Interviewer: An arginine sits midway along one strand of this site, with hydrophobic residues nearby. It belongs to CcmA, a cell-shape protein from Betaproteobacteria, which we pair with an 89-residue minibinder.

The target sequence: MPAERLDAINSRIAEDAVFDGSLSTTEPDLGLRIDGTLHGPVYLGMGGTIHIGPKGVVLDTVIEADHILIEGQVRGTVLARQTLELTGTASLLGDVVYGTLLDVHAGAKLRGRIEYRPLVDEPEGA

The starting binder: MEKIEKLFELLGITFDPEDGSLGFKLEPTEEIEDLLEEIAKEEGVPDDPYSFYIDSDASSPYPYKDEPESGKLFMYLLEKAYKKEKENQ

Co-folded model of the target and the binder:
């Protein structure tokens, strides 16, 4: 994950926080860092980035963005419209969609179905 | 250089000797696609490698007899890489 993209993250669920609810925005180029517990869906618009830190926990939900970096735990569905990266501390149980890149570091634990869904360029006449 | 060895280089295959896990970087580029197509023909395995089922805790990367044929080539190659790295420990 490029350092510039991570440095642009502008919202955070703190380590001791528990968020039980939904977050959805079409505002472009937003970033969400999750260091605490998230129980509920997340949708970020175009250019959006979700970064789950090593102590972050995402449960029983769907997270969707263009770029997703997982260092912590995810149980649910991960929709990375472009890039998904799992670090060696990551644990993911559930279904995954990726669009351009799936980067799995040694040490990562992954169980579920992986679907490649390439980005569709502008269709004819778009 | 063997086609499989070149593919592992492009995929960035890494091995963690402490827990025996594999890392890989799958970016469907023309070069990777061409190599996978050639290997699929030589091995006689389905040629849709980019969607698959994975269980990193399982002893076999082909874990389910009832799963679709998709992804079997990629999981077969990861198993070969894993076995090769295990033998070198």
């Amino acid at each position: 994950m490029p350092a510039e993209r991570l440095d642009a993250i502008n919202s955070r669920i703190a380590e001791d926080a528990v968020f039980d609810g939904s977050l959805s925005t079409t505002e472009p180029d937003l970033g969400l860092r999750i260091d605490g517990t998230l129980h509920g869906p997340v949708y970020l618009g175009m250019g959006g980035t979700i970064h789950i830190g090593p102590k972050g926990v995402v449960l029983d939900t769907v997270i969707e963005a263009d770029h997703i970096l997982i260092e912590g735990q995810v149980r649910g569905t991960v929709l990375a419209r472009q890039t998904l990266e799992l670090t060696g501390t990551a644990s993911l149980l559930g279904d995954v969609v990726y669009g351009t890149l799936l980067d799995v570091h040694a040490g990562a634990k992954l169980r579920g179905r992986i679907e490649y869904r390439p980005l569709v360029d502008e269709p004819e006449g778009a | 250089m063997e086609k499989i060895e070149k593919l592992f280089e492009l995929l960035g295959i890494t091995f963690d000797p402490e827990d025996g896990s594999l890392g890989f970087k799958l970016e469907p580029t023309e070069e990777i696609e061409d190599l996978l197509e050639e290997i699929a023909k030589e091995e006689g395995v389905p040629d849709d490698p980019y969607s698959f089922y994975i269980d990193s805790d399982a002893s076999s990367p082909y874990p389910y007899k009832d799963e679709p044929e998709s992804g079997k080539l990629f999981m077969y190659l990861l198993e070969k890489a894993y076995k090769k790295e295990k033998e070198n420990q």

How do they meet?

Designer: Two binder strands pair with target strands, one around Leu102 and Val104, the other from Leu110 through that arginine, Arg111, to Tyr116. Here, residues numbered 98 and above are the target's, and lower numbers are the binder's. Every structure and binding effect is a computed estimate, presumably reasonable but never measured.

Interviewer: Take p.Gly23Gln with p.Phe52Val. Gly23 grazes Val104, His105 and Ala106, while Phe52 rests on Ile114 and pairs with its backbone.

Designer: This candidate is predicted to destabilize the complex severely. No reliable binding arrangement emerges. Glutamine may crowd the strand, or valine may cover Ile114 poorly.

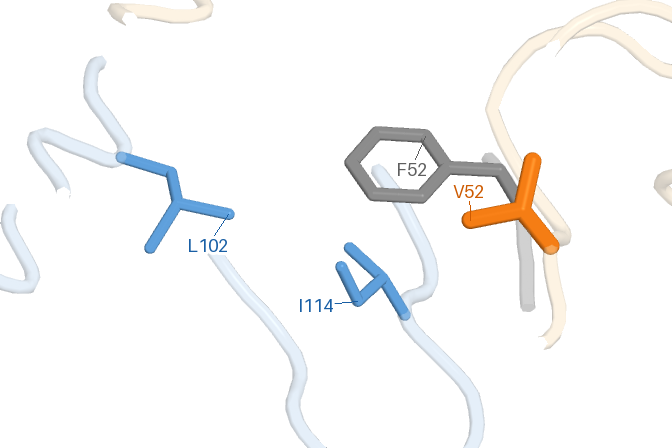
Substitution p.Phe52Val near Leu102 and Ile114, with the old side chain gray, the new one orange and target residues blue. Throughout, dashed lines are the polar contacts of just the one model drawn; the text goes by what most predictions agree on, which may be fewer bonds.

Interviewer: What about p.Phe24Thr, p.Lys25Arg, p.Tyr50Trp and p.Pro68Ile? Phe24 covers Leu102 and Val104, and Lys25 lies against Leu101 and Asp103. Tyr50 touches Tyr116 and hydrogen-bonds through backbone to Tyr98. Pro68 has no stable partner.

Designer: Together they are predicted to destabilize the complex. Arg25 and Trp50 preserve the contacts, and Ile68 adds none. Thr24 keeps a backbone bond to Val104 but loses the hydrophobic packing, a plausible cause.

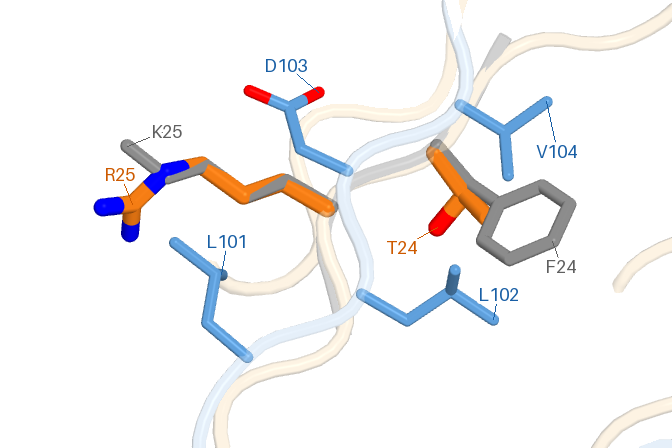
Substitutions p.Lys25Arg and p.Phe24Thr beside target residues Leu101 through Val104.

Interviewer: And p.Asp16Gly, p.Phe24Ile, p.Ser56Arg and p.Tyr64Phe? Besides Phe24's contacts, Asp16 leans on Ala106, Ser56 hydrogen-bonds to Leu110's backbone, and Tyr64 holds nothing steadily.

Designer: The prediction is a less stable complex. Ile24 loses the ring's packing despite being hydrophobic, Gly16 hardly reaches Ala106, and Arg56 retains only the backbone pairing. Any of these could contribute.

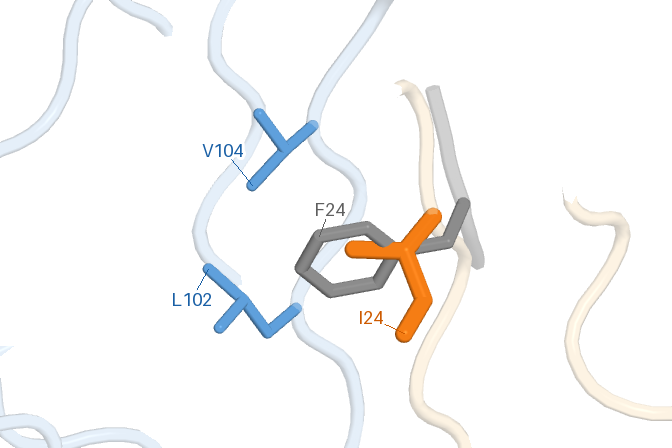
Substitution p.Phe24Ile beside Leu102 and Val104.

Interviewer: Consider p.Asp16His, p.Asp19Glu, p.Leu26Tyr and p.Ile54Thr. Asp16 meets Ala106, Asp19 brushes Gly107, and Leu26 pairs with Leu102. Ile54 pairs with Gly112 and nestles against Leu110 and Ile114.

Designer: Strong destabilization is predicted, with no dependable placement of the binder. Polar threonine may suit that hydrophobic patch badly, though its effect isn't separable.

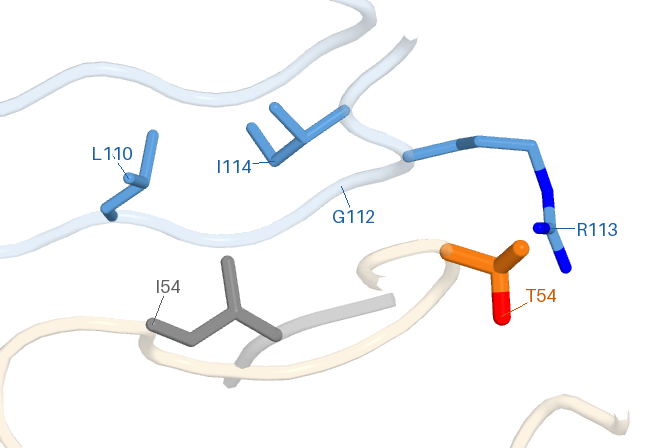
Substitution p.Ile54Thr, overlaid on the earlier design's pose, near Leu110, Gly112 and Ile114.

Interviewer: How about the loop pair p.Glu67Asp and p.Pro68Tyr? Glu67 forms a salt bridge with Arg113, and Pro68 has no regular contact.

Designer: Predicted stability is essentially unchanged, so the starting design remains the current lead. Neither new residue holds the target, suggesting that this bridge is dispensable.

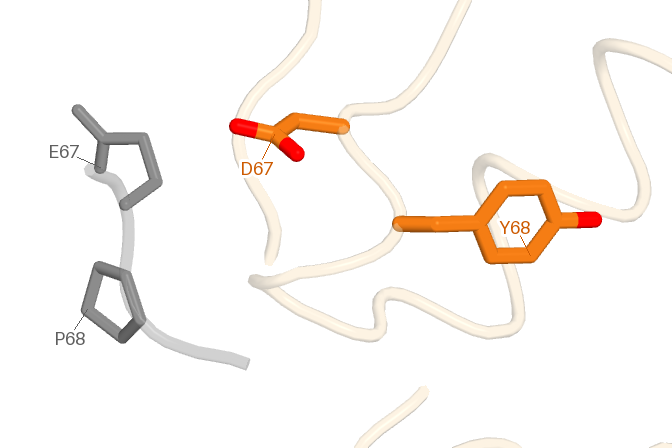
Substitutions p.Glu67Asp and p.Pro68Tyr, with the old binder overlaid on the new pose and no target residue near enough to draw.

Interviewer: Now p.Phe24Val and p.Tyr53His. The original rings cover Leu102 and Val104, and Gly112 and Arg113, respectively.

Designer: The pair is predicted to destabilize the complex. Val24 retains only its backbone bond, His53 loses Arg113, and Ser56 stops pairing with Leu110. The smaller side chains probably bury less surface.

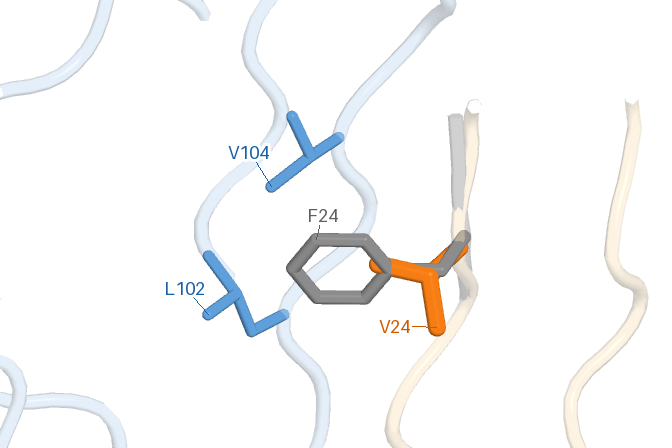
Substitution p.Phe24Val beside Leu102 and Val104.

Interviewer: What of p.Lys25Ile, p.Tyr50Glu, p.Phe52Leu and p.Asp55Asn? Lys25 meets Leu101 and Asp103, Tyr50 meets Tyr98 and Tyr116, Phe52 covers Ile114, and Asp55 forms a salt bridge with Arg111.

Designer: They are predicted to destabilize the complex greatly, leaving no trustworthy pose. Removing charges that complement Asp103 and Arg111 might matter, but so might losing the rings.

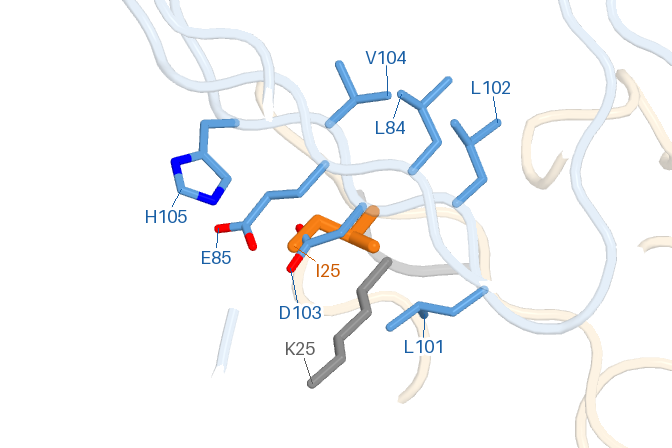
Substitution p.Lys25Ile, overlaid on the earlier design's pose, near target residues including Leu101 and Asp103.

Interviewer: Suppose p.Phe52Trp and p.Tyr53Ile, replacing the rings on Ile114 and on Gly112 and Arg113?

Designer: Destabilization is predicted. Trp52 keeps the backbone pairing without packing against Ile114, Ile53 scarcely reaches Gly112, and hydrogen bonds around Tyr116 rearrange. Extra bulk at position 52 apparently doesn't ensure a fit.

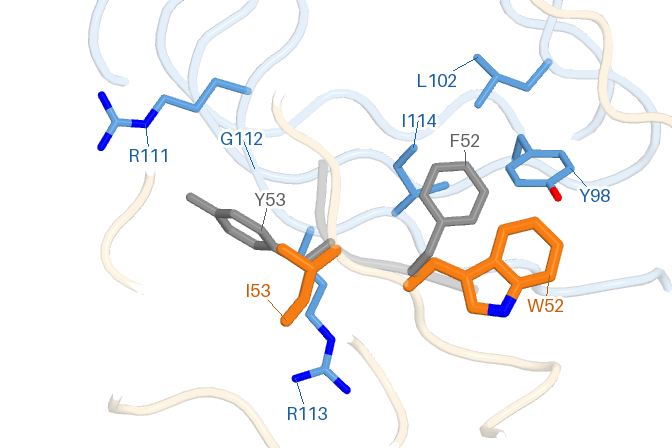
Substitutions p.Phe52Trp and p.Tyr53Ile near Gly112, Arg113 and Ile114.

Interviewer: Then p.Ser51Asp with p.Ile54Phe? Ser51 hydrogen-bonds to Tyr116's backbone, and Ile54 sits against Leu110 and Ile114.

Designer: The complex is predicted to be about as stable as before. Asp51 loses that bond, while Phe54 preserves the isoleucine's contacts. The patch seems to tolerate a larger hydrophobic residue.

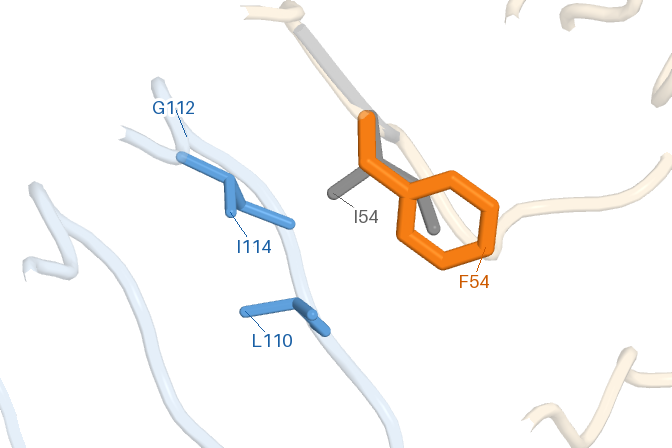
Substitution p.Ile54Phe near Leu110, Gly112 and Ile114.

Interviewer: What about p.Tyr50His and p.Ser56Thr? Tyr50 engages Tyr98 and Tyr116, and Ser56 bonds to Leu110's backbone.

Designer: This candidate is predicted to stabilize the complex and becomes the current lead. His50 pairs backbones with Tyr116. Thr56 keeps the Leu110 bonds, packs against that leucine and adds a bond to Ala108's backbone. Threonine retains the hydroxyl and supplies a methyl, which may help, although either substitution could be responsible.

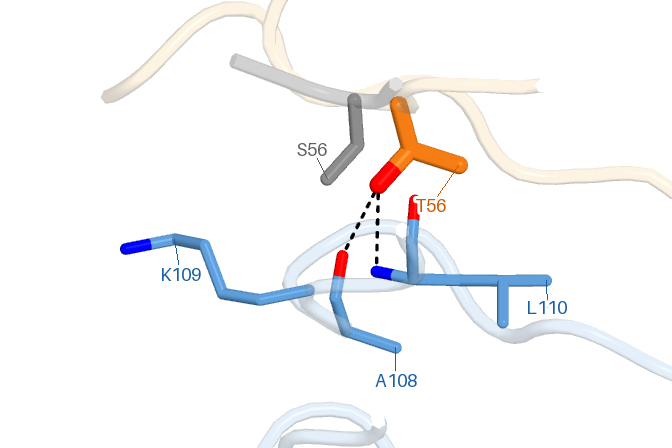
Substitution p.Ser56Thr beside Ala108, Lys109 and Leu110.

Interviewer: On that lead, take p.Ser21Thr, p.Glu33Ile, p.Phe52Lys and p.Ile54Val. Ser21 bonds to Gly107's backbone, helical Glu33 skims Tyr116, Phe52 covers Ile114, and Ile54 touches Leu110 and Ile114.

Designer: Stabilization is predicted, so all four carry forward. Thr21 keeps its bond and also reaches Lys109, while Ile33 has no lasting contact. Lys52 and Val54 preserve the packing, lysine presumably through its long hydrocarbon stem. Elsewhere, Tyr62 settles against Arg111. No single substitution can be credited.

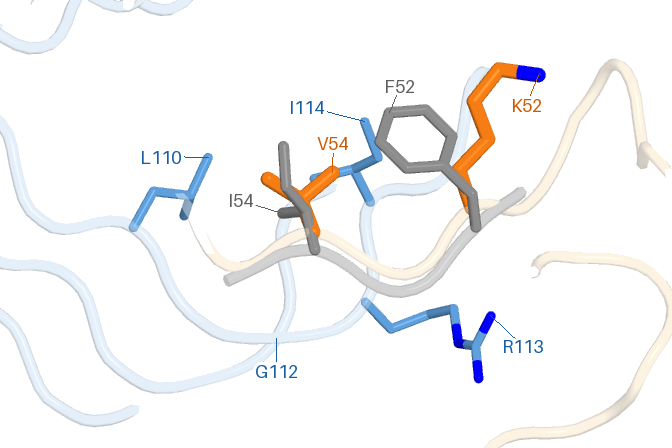
Substitutions p.Ile54Val and p.Phe52Lys near Leu110, Gly112 and Ile114.

Interviewer: And p.Lys25Arg, p.Pro28Ile, p.Tyr62Asp and p.Glu67Thr? Lys25 meets Leu101 and Asp103, Pro28 touches Tyr98 and Tyr116, Tyr62 lies on Arg111, and Glu67 bridges to Arg113.

Designer: These are predicted to destabilize the complex. Arg25 and Ile28 maintain their contacts, but Asp62 and Thr67 let go. Since the Arg113 bridge seemed expendable earlier, losing the ring against Arg111 is the likelier explanation.

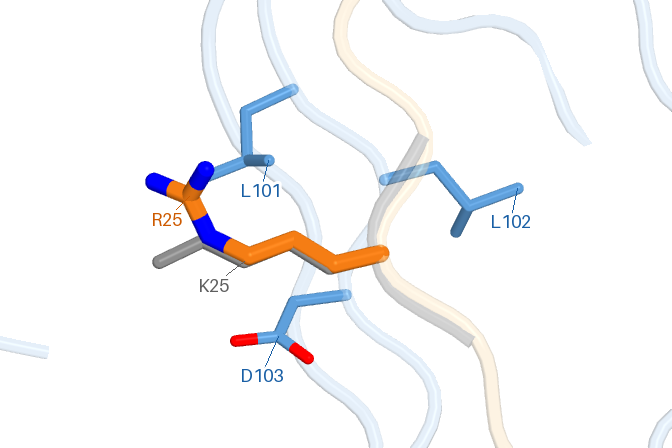
Substitution p.Lys25Arg beside Leu101, Leu102 and Asp103.

Interviewer: Consider p.Ser51Ala, p.Asp55Ser, p.Glu67Thr and p.Pro68Val. Asp55 and Glu67 bridge to Arg111 and Arg113, while Ser51 and Pro68 touch the target only lightly.

Designer: A far less stable complex is predicted. Both bridges vanish, Ser55 hardly meets Arg111, and His50 and Lys52 lose their backbone pairing. That suggests the strand is peeling away.

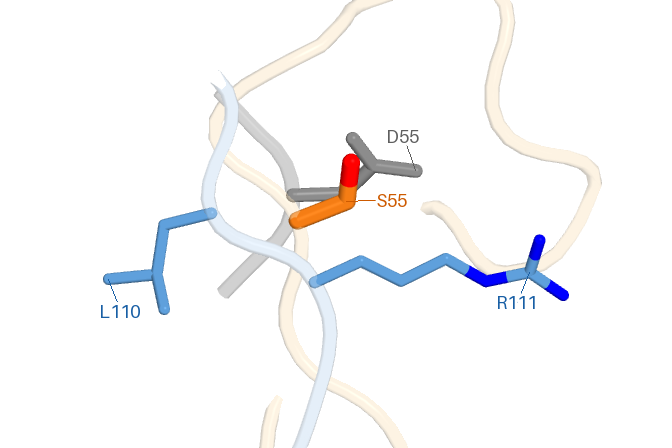
Substitution p.Asp55Ser near Leu110 and Arg111.

Interviewer: How about p.Thr21Ile, p.Leu26Ile, p.Asp55Leu and p.Ser60Pro? Thr21 bonds to Gly107, Leu26 touches Tyr98 and pairs with Leu102, Asp55 bridges to Arg111, and Ser60 grazes that arginine.

Designer: They are predicted to destabilize the complex sharply, and no convincing pose forms. Isoleucine lacks threonine's hydroxyl and leucine lacks aspartate's charge, so lost polar contacts are a possible cause.

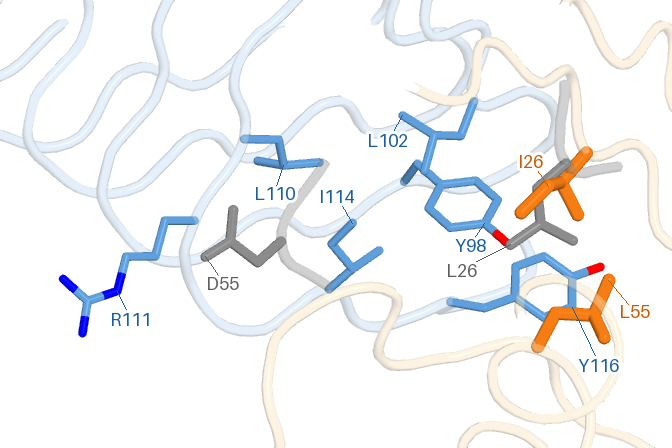
Substitutions p.Leu26Ile and p.Asp55Leu near Tyr98, Leu102 and Arg111.

Interviewer: What of p.Glu27Gln, p.Pro28Met, p.Lys84Leu and p.Glu85Tyr? Glu27 brushes Thr100 and Leu101, Pro28 touches Tyr98 and Tyr116, and the two helical residues have no steady partners.

Designer: The set is predicted to stabilize the complex and gives a new current lead. Gln27 packs against Leu101, perhaps more easily without a charge. Met28 keeps only Tyr116, the helical pair stays unengaged, and Asp55 loses its salt bridge. The contacts don't fully explain the gain.

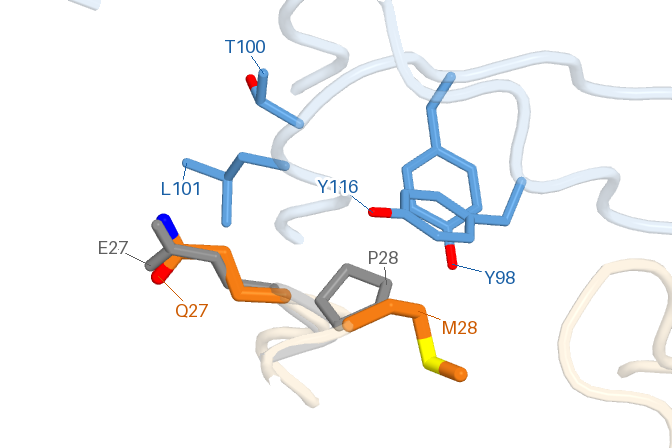
Substitutions p.Pro28Met and p.Glu27Gln near Tyr98, Thr100, Leu101 and Tyr116.

Interviewer: And p.Asp19Glu, p.Phe24Leu, p.His50Arg and p.Lys52Glu? Asp19 now bridges to Lys109, Phe24 covers Leu102 and Val104, His50 bonds to Tyr116, and Lys52 lies along Ile114.

Designer: Marked destabilization is predicted. Glu19 loses the bridge, Leu24 misses Leu102, Arg50 keeps only backbone pairing, and Glu52 stops packing against Ile114. These losses probably add up, even though Asp55 regains its bridge.

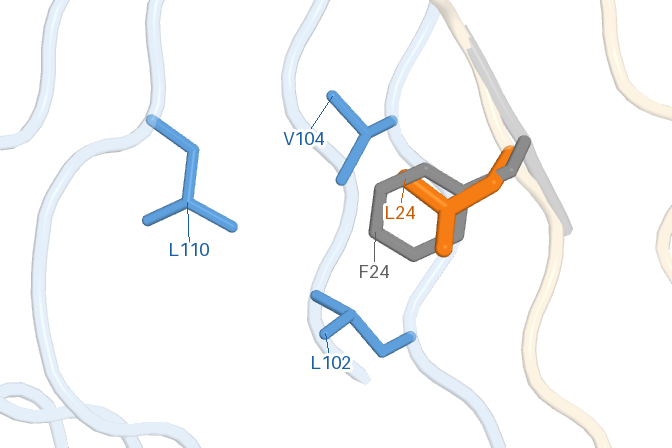
Substitution p.Phe24Leu near Leu102, Val104 and Leu110.

Interviewer: Which design comes out best?

Designer: The current lead, predicted to form a far more stable complex than the start, with a confidently modelled interface. It carries p.Ser21Thr, p.Glu27Gln, p.Pro28Met, p.Glu33Ile, p.Tyr50His, p.Phe52Lys, p.Ile54Val, p.Ser56Thr, p.Lys84Leu and p.Glu85Tyr.

Its sequence: MEKIEKLFELLGITFDPEDGTLGFKLQMTEEIIDLLEEIAKEEGVPDDPHSKYVDTDASSPYPYKDEPESGKLFMYLLEKAYKLYKENQ

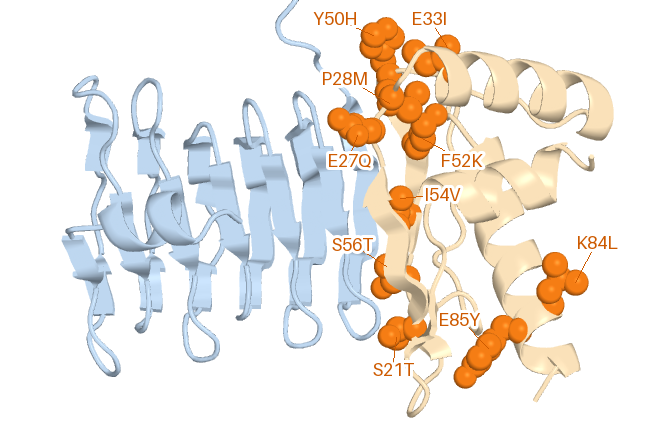
The final complex, with the target pale blue, the binder pale orange and side chains differing from the start as orange spheres.

Interviewer: So what does this target want?

Designer: The predictions favor backbone pairing on both sides: binder positions 24 and 26 with Val104 and Leu102, and positions 50, 52, 54 and 56 with Tyr116, Ile114, Gly112 and Leu110.

For side chains, they favor phenylalanine at 24, lysine or phenylalanine at 52 to cover Ile114, and a hydrophobic residue at 54. Threonines at 21 and 56 suit the target backbone from Gly107 to Leu110. The lead also has His50 at Tyr116, Tyr53 over Gly112, Asp19 facing Lys109, and Asp55 and Tyr62 against Arg111.

They argue against smaller residues at 24, replacing Tyr53 or Asp55, and changes that loosen the paired strands. Because the substitutions come in groups, each individual preference remains an inference.